Student: What is the target, and where does the binder sit?

Tutor: The target is the CRISPR-associated endoribonuclease Cas2. An antibody Fv is modelled against a helix rich in lysine and alanine, along with neighboring strands and loops. Structures and binding changes alike are computed predictions, unconfirmed by measurement.

Student: Here is the target sequence: MFVVMAYDINVKRVNKALKIGRRYLSWTQNSLFEGELTKAQLAKLKAELKKVIKEDEDSIVFYLVRRPQYMERQVMGKEKGELGLIL

And the starting design: VH: EVQLVESGGGLVQPGRSLRLSCTTSGFTFKDYIMSWFRQAPGKGLEWVGFIITKKYIGTAEYAAFVKGRFTISRDDSRSIAYLQMTSLKPEDTAVYYCSRSDEDSENNVYWGQGTLVTVSS VL: DILMTQTPLSLSVTPGQPASISCKSSQSLLLRKGNYPLYWYLQKPGQSPQLLIYEASNRTSGVPERFSGSGSGTDFTLKIRRVEAEDVGVYYCMQNYWITDTFGQGTKVEIK

Folding the sequences together gives this model.
Amino acid sequence: MFVVMAYDINVKRVNKALKIGRRYLSWTQNSLFEGELTKAQLAKLKAELKKVIKEDEDSIVFYLVRRPQYMERQVMGKEKGELGLIL
Amino acid sequence: EVQLVESGGGLVQPGRSLRLSCTTSGFTFKDYIMSWFRQAPGKGLEWVGFIITKKYIGTAEYAAFVKGRFTISRDDSRSIAYLQMTSLKPEDTAVYYCSRSDEDSENNVYWGQGTLVTVSS
Amino acid sequence: DILMTQTPLSLSVTPGQPASISCKSSQSLLLRKGNYPLYWYLQKPGQSPQLLIYEASNRTSGVPERFSGSGSGTDFTLKIRRVEAEDVGVYYCMQNYWITDTFGQGTKVEIK
């Protein structure tokens, strides 16, 4: 499945969360990851992030995309992040 | 040799509970995802759910039809996976299989022989 | 959920003849990586399911070369070049694209 992960995590914890996110997903820009995961990989990602975040302070949102071919990514300004996945 | 053996099936009345066990050997159980499937008599296969390793807290995921009635758990010290079923319905009548999901591919290559659960009044 | 539709539901084959089973999904199973999370299982009489093909076209270790998988998008096919007596059973396709794994209805293969 295609997953978009948006996060708002305290600076004290954000670097650990980014390291975890990069093992599963591609960082696209500040506060945003995307990529394809199996349901087991998504469960693992959530479990690892749960160990790092404070649930009463931090926020992570997962968008599960059933038909990613209907998504069109458009960039305004500088291209950030890791884009080698399509080529 | 990898072995999985399901047990705990039987005849049970609707609304009752039953716990199935998947006893394993021949591999390092704690390192693998364990999955449950079922097959109603004369029908096709259906995915029930899985449990990830306790390295990742041991979170379980379920098919929609479970609706909170089943719980998957694991005992890594005994190399056993469990399927706790509650509020059983006649449509839960099936042979229940456990399977090991390979770590890298997540393929279900190894299966137990199955255990029959019959839910009937 | 993604619906998986198999045809035919039953197939009688003379030993040594080919067999072909179709599986259609209710949506494309194409991953961005270019592969398909589409699987074929065989359940022989009185046995547990056996994984034959993973990712549409790859044989599991120990599966004879007479089995082959192909397809793309929504349309997938399992072929047996020369059916043998040990190939009798019910064949299921399965998808692992979305949250819930779903199986086709099964295709029973018998020997004439």
């Amino acid at each position: 499945m295609f997953v978009v992960m948006a996060y708002d995590i305290n600076v004290k914890r954000v670097n650990k969360a980014l390291k975890i996110g990069r093992r599963y997903l591609s960082w696209t820009q500040n506060s945003l990851f995307e990529g394809e995961l199996t349901k087991a990989q998504l469960a693992k990602l959530k479990a690892e992030l749960k160990k790092v975040i404070k649930e009463d302070e931090d926020s992570i949102v997962f968008y599960l995309v059933r038909r990613p071919q209907y998504m069109e990514r458009q960039v305004m300004g500088k291209e950030k992040g890791e884009l080698g996945l399509i080529l | 040799e990898v072995q999985l053996v399901e047990s705990g099936g039987g005849l049970v009345q609707p609304g009752r509970s039953l716990r199935l066990s998947c006893t394993t050997s021949g591999f390092t159980f704690k390192d693998y995802i364990m999955s449950w499937f079922r097959q109603a008599p004369g029908k096709g296969l259906e995915w029930v759910g899985f449990i990830i390793t306790k390295k990742y807290i041991g979170t379980a995921e379920y098919a929609a039809f479970v609706k909170g009635r089943f719980t998957i758990s694991r005992d890594d010290s005994r190399s056993i996976a469990y399927l706790q079923m509650t509020s059983l319905k006649p449509e839960d009548t099936a042979v229940y299989y456990c399977s090991r999901s390979d770590e890298d591919s997540e393929n279900n290559v190894y299966w137990g022989q199955g255990t029959l659960v019959t839910v009937s009044s | 959920d993604i619906l998986m539709t198999q045809t035919p539901l039953s197939l009688s084959v003379t030993p040594g003849q080919p067999a072909s089973i179709s599986c259609k999904s209710s949506q494309s199973l194409l991953l961005r990586k270019g592969n398909y999370p589409l699987y074929w299982y065989l359940q022989k009489p009185g046995q547990s399911p056996q994984l034959l093909i993973y990712e549409a076209s790859n044989r599991t270790s120990g599966v004879p070369e007479r089995f082959s998988g192909s397809g793309s998008g929504t349309d997938f096919t399992l072929k047996i070049r020369r059916v043998e007596a040990e190939d009798v059973g019910v064949y299921y396709c399965m998808q692992n694209y979305w949250i819930t794994d779903t199986f086709g209805q099964g295709t029973k293969v018998e020997i004439k």

Tutor: H: and L: mark the antibody's heavy and light chains, each numbered sequentially. Unprefixed residues belong to Cas2. Each step is compared with the baseline, the best design so far.

Student: What happens with tyrosine in place of H:Phe50, in CDR-H2?

Tutor: The calculation strongly disfavors it, so phenylalanine stays. That ring rests against Lys39 and Ala40 on the helix, whereas the variant has no reliable pose. Perhaps the added hydroxyl lacks room or a hydrogen-bond partner.

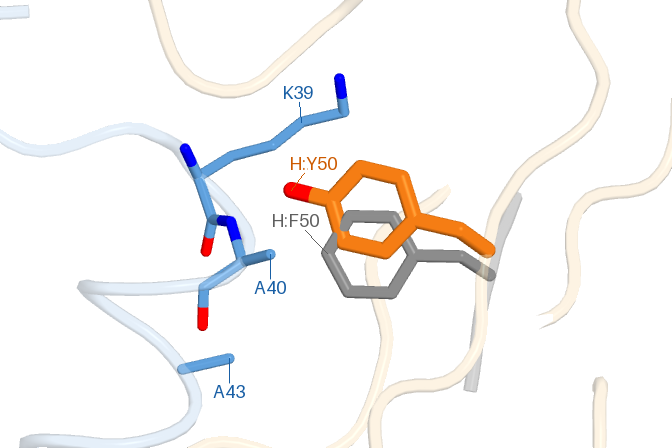
Tyrosine in place of H:Phe50, overlaid near Lys39, Ala40 and Ala43, with the old side chain gray, the new orange and target residues blue. Only one of the repeated predictions is pictured each time, with dashes for its possible hydrogen bonds; the text counts only contacts that most of the models share.

Student: And tyrosine in place of L:Gln27, with proline in place of L:Trp98?

Tutor: The pair is predicted to be very harmful and is dropped. The glutamine hydrogen-bonds to the Arg66 backbone, while the CDR-L3 tryptophan covers Met1, Leu64, Val65 and Arg66. The new contacts are uncertain. Proline could sacrifice that broad surface and bend the loop, but either edit may be responsible.

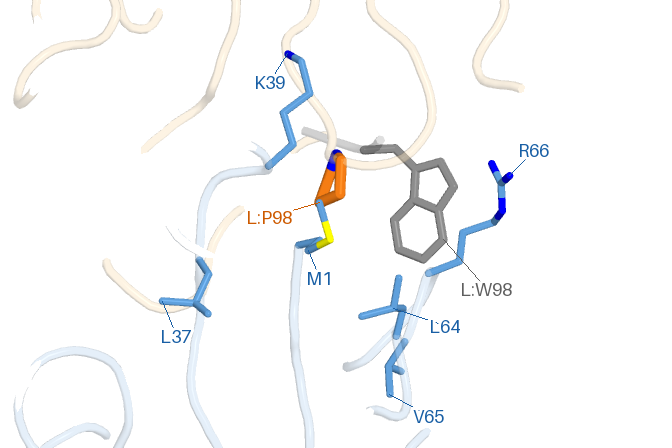
Proline in place of L:Trp98, overlaid near Met1, Leu64, Val65 and Arg66.

Student: What about leucine in place of both L:Arg32 and L:Ile99?

Tutor: This is expected to enhance affinity and becomes the baseline. In CDR-L1, L:Leu32 gives up a salt bridge to Glu34, keeps its packing against Phe2 and Glu36 and its backbone hydrogen bond, and reaches Leu87. L:Leu99 retains Met1 but loses Leu64. A nonpolar side chain may suit the Phe2 patch, though neither edit is isolated.

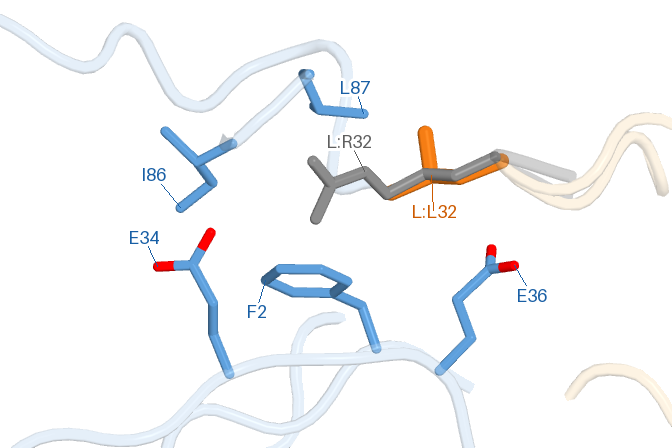
Leucine in place of L:Arg32, near Phe2, Glu34, Glu36 and Leu87.

Student: Asparagine in place of L:Lys33?

Tutor: It is predicted to be harmless but no help, so lysine remains. The backbone hydrogen bond to Glu36 fades to a glancing contact, while L:Asp1 gains one to Arg66, possibly compensating.

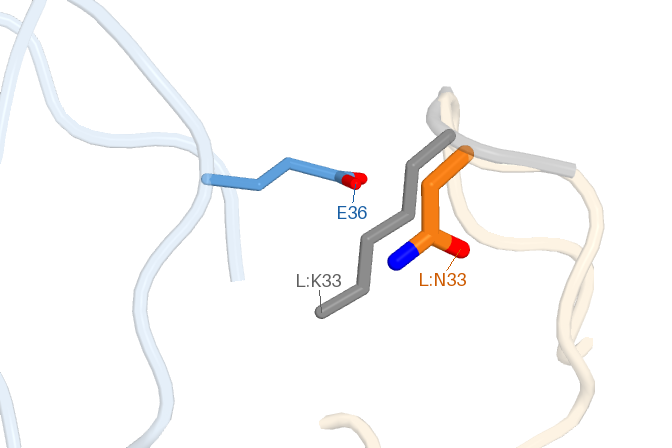
Asparagine in place of L:Lys33, beside Glu36.

Student: How does tryptophan in place of H:Glu106 fare, in CDR-H3?

Tutor: It is expected to reduce affinity and is set aside. Glutamate touches and hydrogen-bonds to Thr38; tryptophan lies against Lys39 and Ala40 instead. The new packing apparently fails to repay the lost polar contact.

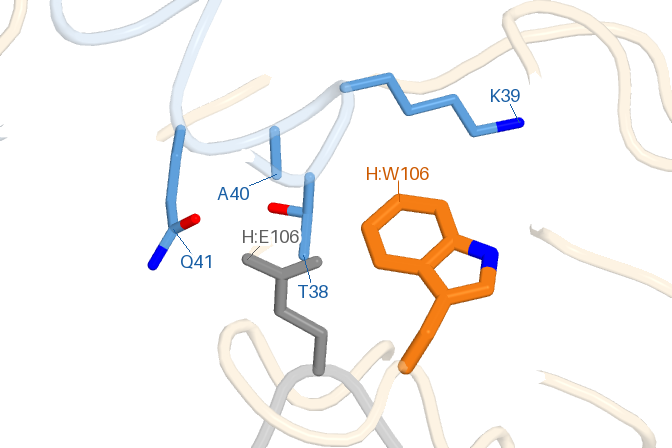
Tryptophan in place of H:Glu106, near Thr38, Lys39 and Ala40.

Student: Glycine in place of H:Lys55, with methionine in place of L:Leu31?

Tutor: A much weaker binder is expected, so neither is kept. The lysine makes a backbone hydrogen bond to Lys51, and the leucine leans on Glu36. The variant cannot be placed reliably. Glycine might loosen CDR-H2, but this step cannot separate the edits.

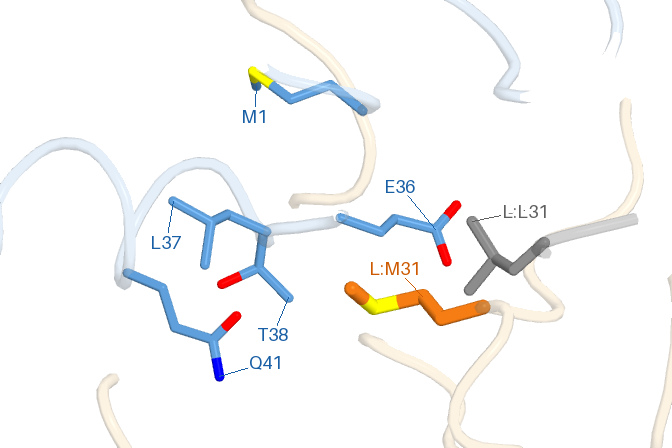
Methionine in place of L:Leu31, near Met1, Glu36 and Thr38.

Student: And arginine in place of L:Leu31?

Tutor: The calculation is essentially indifferent, and leucine stays. Arginine packs against Glu36 as leucine does, forming no salt bridge despite the opposite charges. Contact may matter more than charge here.

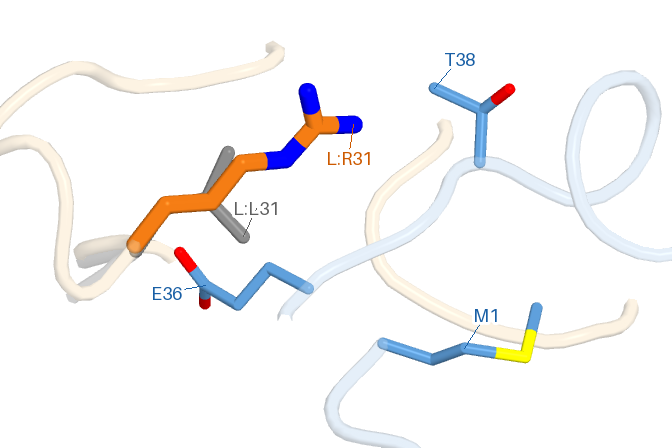
Arginine in place of L:Leu31, near Met1, Glu36 and Thr38.

Student: What of proline in place of H:Ile52, with asparagine in place of L:Tyr97?

Tutor: They are heavily disfavored by the calculation and discarded. Isoleucine sits against Ala43 and Lys44, while tyrosine hydrogen-bonds to the backbones of Met1 and Arg66. No dependable pose emerges, so a distorted CDR-H2 and a missed aromatic ring are only possible explanations.

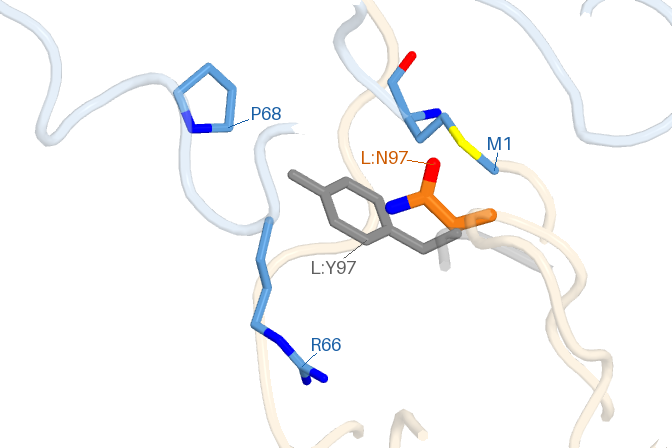
Asparagine in place of L:Tyr97, overlaid near Met1, Arg66 and Pro68.

Student: Tyrosine in place of H:Ile52?

Tutor: Affinity is expected to fall sharply, and the baseline holds. The new contacts are unresolved, but a large ring may not fit where isoleucine meets Ala43 and Lys44.

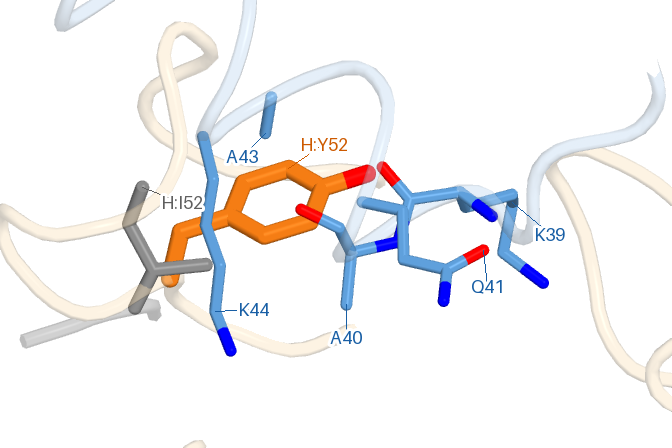
Tyrosine in place of H:Ile52, overlaid near Ala40, Ala43 and Lys44.

Student: How about valine in place of H:Ile33, in CDR-H1?

Tutor: That is predicted to be harmful, so isoleucine stays. It grazes Ala40 and Lys44, while the shorter valine brushes only Ala40. Elsewhere, CDR-H3 gains hydrogen bonds and L:Leu32 loses Leu87, so the contacts offer no clear explanation.

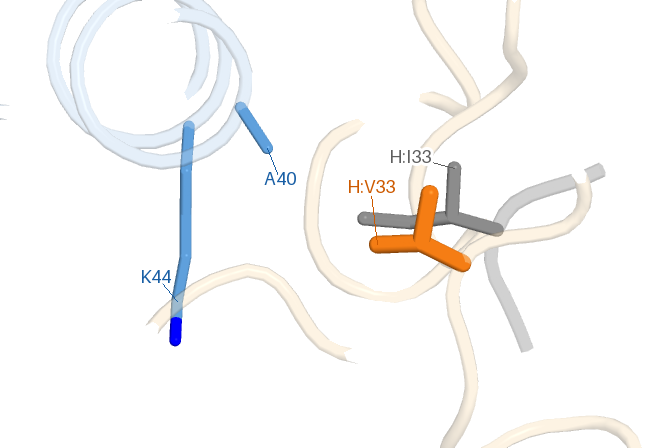
Valine in place of H:Ile33, near Ala40 and Lys44.

Student: Leucine in place of H:Phe50, with lysine in place of H:Thr59?

Tutor: This is expected to be a weaker binder and is not kept. Phenylalanine covers Lys39 and Ala40, and threonine only skims Ala43; the variant's placement is uncertain. Leucine may cover less, or the added charge may repel the helix's lysines.

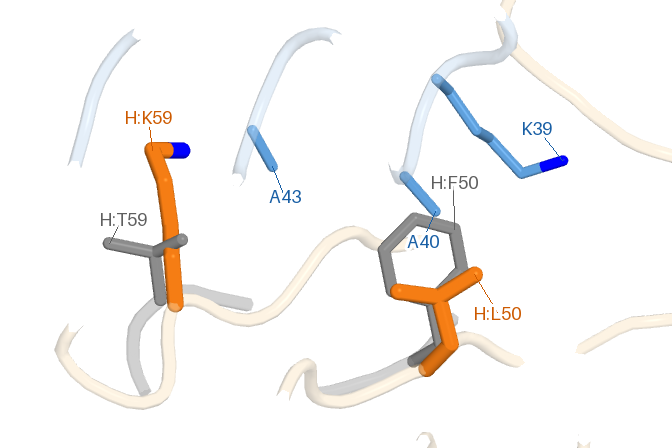
Leucine in place of H:Phe50 and lysine in place of H:Thr59, near Lys39, Ala40 and Ala43.

Student: And leucine in place of H:Ile57, with phenylalanine in place of L:Tyr97?

Tutor: The calculation favors the pair, and both enter the baseline. Leucine keeps isoleucine's contacts with Ala47, Lys50 and Lys51. Phenylalanine preserves the backbone pairing with Met1 but loses the hydrogen bond to Arg66, and L:Leu99 now reaches Leu64. The hydroxyl seems dispensable, and the fit may be closer, but neither edit can take sole credit.

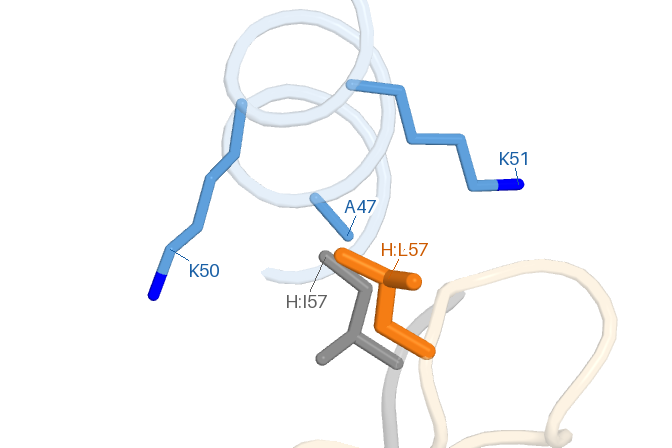
Leucine in place of H:Ile57, near Ala47, Lys50 and Lys51.

Student: Tyrosine in place of H:Phe50, with arginine in place of L:Leu32?

Tutor: Together they are predicted to be very harmful and are dropped. The baseline's phenylalanine meets Lys39 and Ala40, and its leucine meets Phe2, Glu36 and Pro68. The variant has no trustworthy pose. Since this tyrosine is strongly disfavored alone, the step says little about arginine.

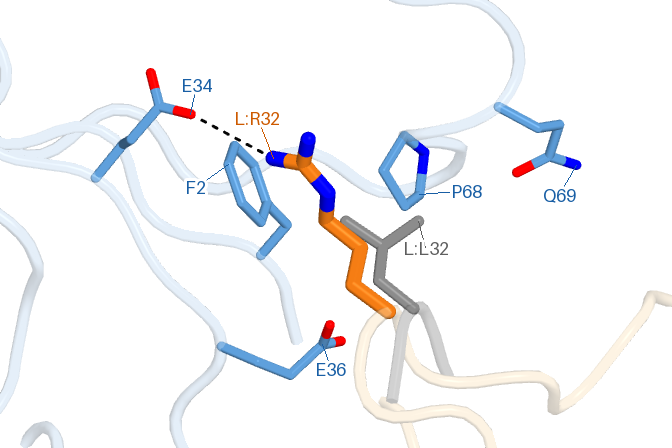
Arginine in place of L:Leu32, near Phe2, Glu34, Glu36 and Pro68.

Student: What about leucine in place of H:Ile52?

Tutor: It is predicted to be helpful and is carried forward. Leucine touches Ala43 and Lys44 as isoleucine does, while the framework's H:Glu61 gains contact with Ala43. Moving the side chain's branch outward may let the loop settle better against the helix.

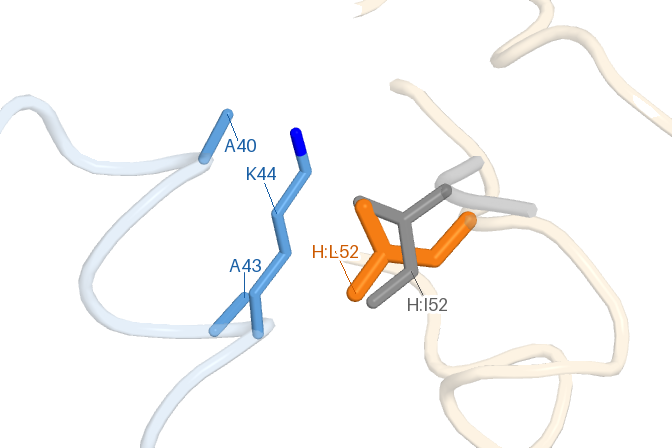
Leucine in place of H:Ile52, near Ala40, Ala43 and Lys44.

Student: Isoleucine in place of H:Tyr56, with glutamate in place of L:Asp101?

Tutor: They are expected to reduce affinity greatly, so the baseline stands. Tyrosine lies across Lys44 and Glu48, and aspartate forms a salt bridge with Lys39. The replacements' contacts are unclear; removing the ring or lengthening the acid could each disturb the fit.

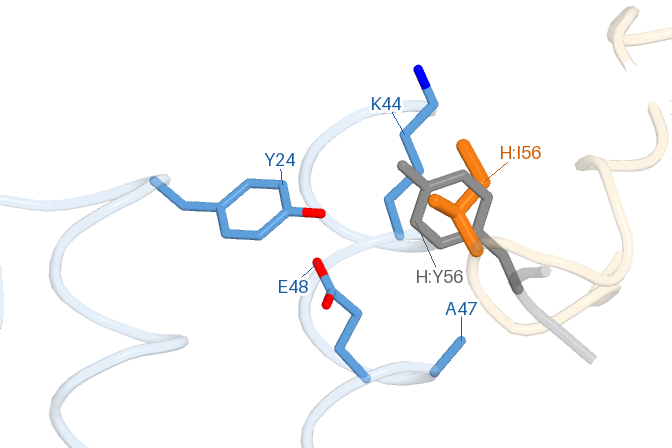
Isoleucine in place of H:Tyr56, overlaid near Tyr24, Lys44, Ala47 and Glu48.

Student: And isoleucine in place of H:Tyr56 alone?

Tutor: It is strongly disfavored by the calculation, and tyrosine stays. Again no pose is convincing. Isoleucine probably cannot span Lys44 and Glu48 as the flat ring does. This edit suffices for a large predicted loss, leaving the glutamate's effect unknown.

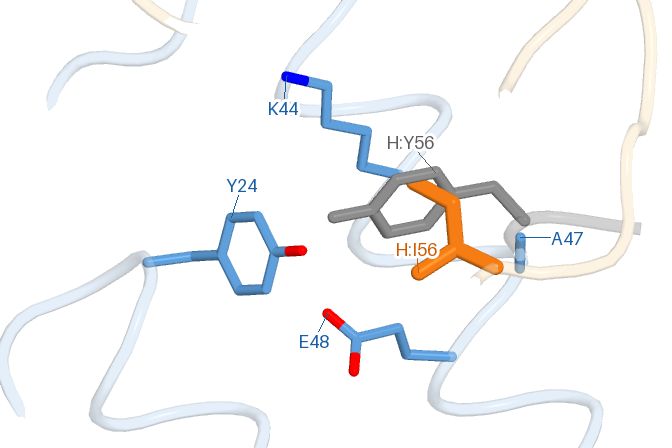
Isoleucine in place of H:Tyr56, near Tyr24, Lys44, Ala47 and Glu48.

Student: Which design comes out best overall?

Tutor: The one carrying H:Leu52, H:Leu57, L:Leu32, L:Phe97 and L:Leu99. It is expected to be a much stronger binder than the start, although confidence in its modelled interface is moderate.

Its sequence is: VH: EVQLVESGGGLVQPGRSLRLSCTTSGFTFKDYIMSWFRQAPGKGLEWVGFILTKKYLGTAEYAAFVKGRFTISRDDSRSIAYLQMTSLKPEDTAVYYCSRSDEDSENNVYWGQGTLVTVSS VL: DILMTQTPLSLSVTPGQPASISCKSSQSLLLLKGNYPLYWYLQKPGQSPQLLIYEASNRTSGVPERFSGSGSGTDFTLKIRRVEAEDVGVYYCMQNFWLTDTFGQGTKVEIK

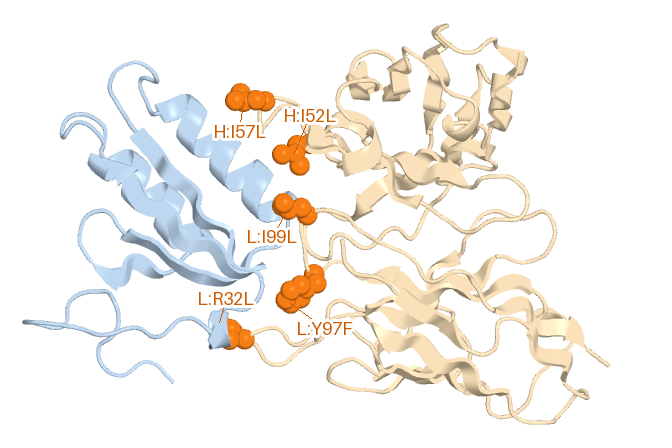
The final complex, with Cas2 pale blue, the binder pale orange and side chains that differ from the start as orange spheres.

Student: So what does this target want from a binder?

Tutor: Along the helix, the predictions favor aromatic rings at H:Phe50 and H:Tyr56, with aliphatic side chains at H:Leu52 and H:Leu57. These probably suit the alanines and the hydrocarbon stems of the lysines. By the strands, the favored design sets nonpolar L:Leu32 against Phe2, and L:Trp98 and L:Leu99 over Met1 and Leu64, while L:Phe97 pairs with the Met1 backbone.

It also keeps polar partners: H:Glu106 for Thr38, L:Asn96 and L:Asp101 for Lys39, and H:Glu103 for Lys44. The predictions argue against tyrosine at H:50 or H:52, isoleucine at H:56, valine at H:33 and tryptophan at H:106. Proline and glycine in contacting loops are suspect, though seen only in paired edits. Overall, the predictions favor refining nonpolar shape while preserving the rings and acidic anchors.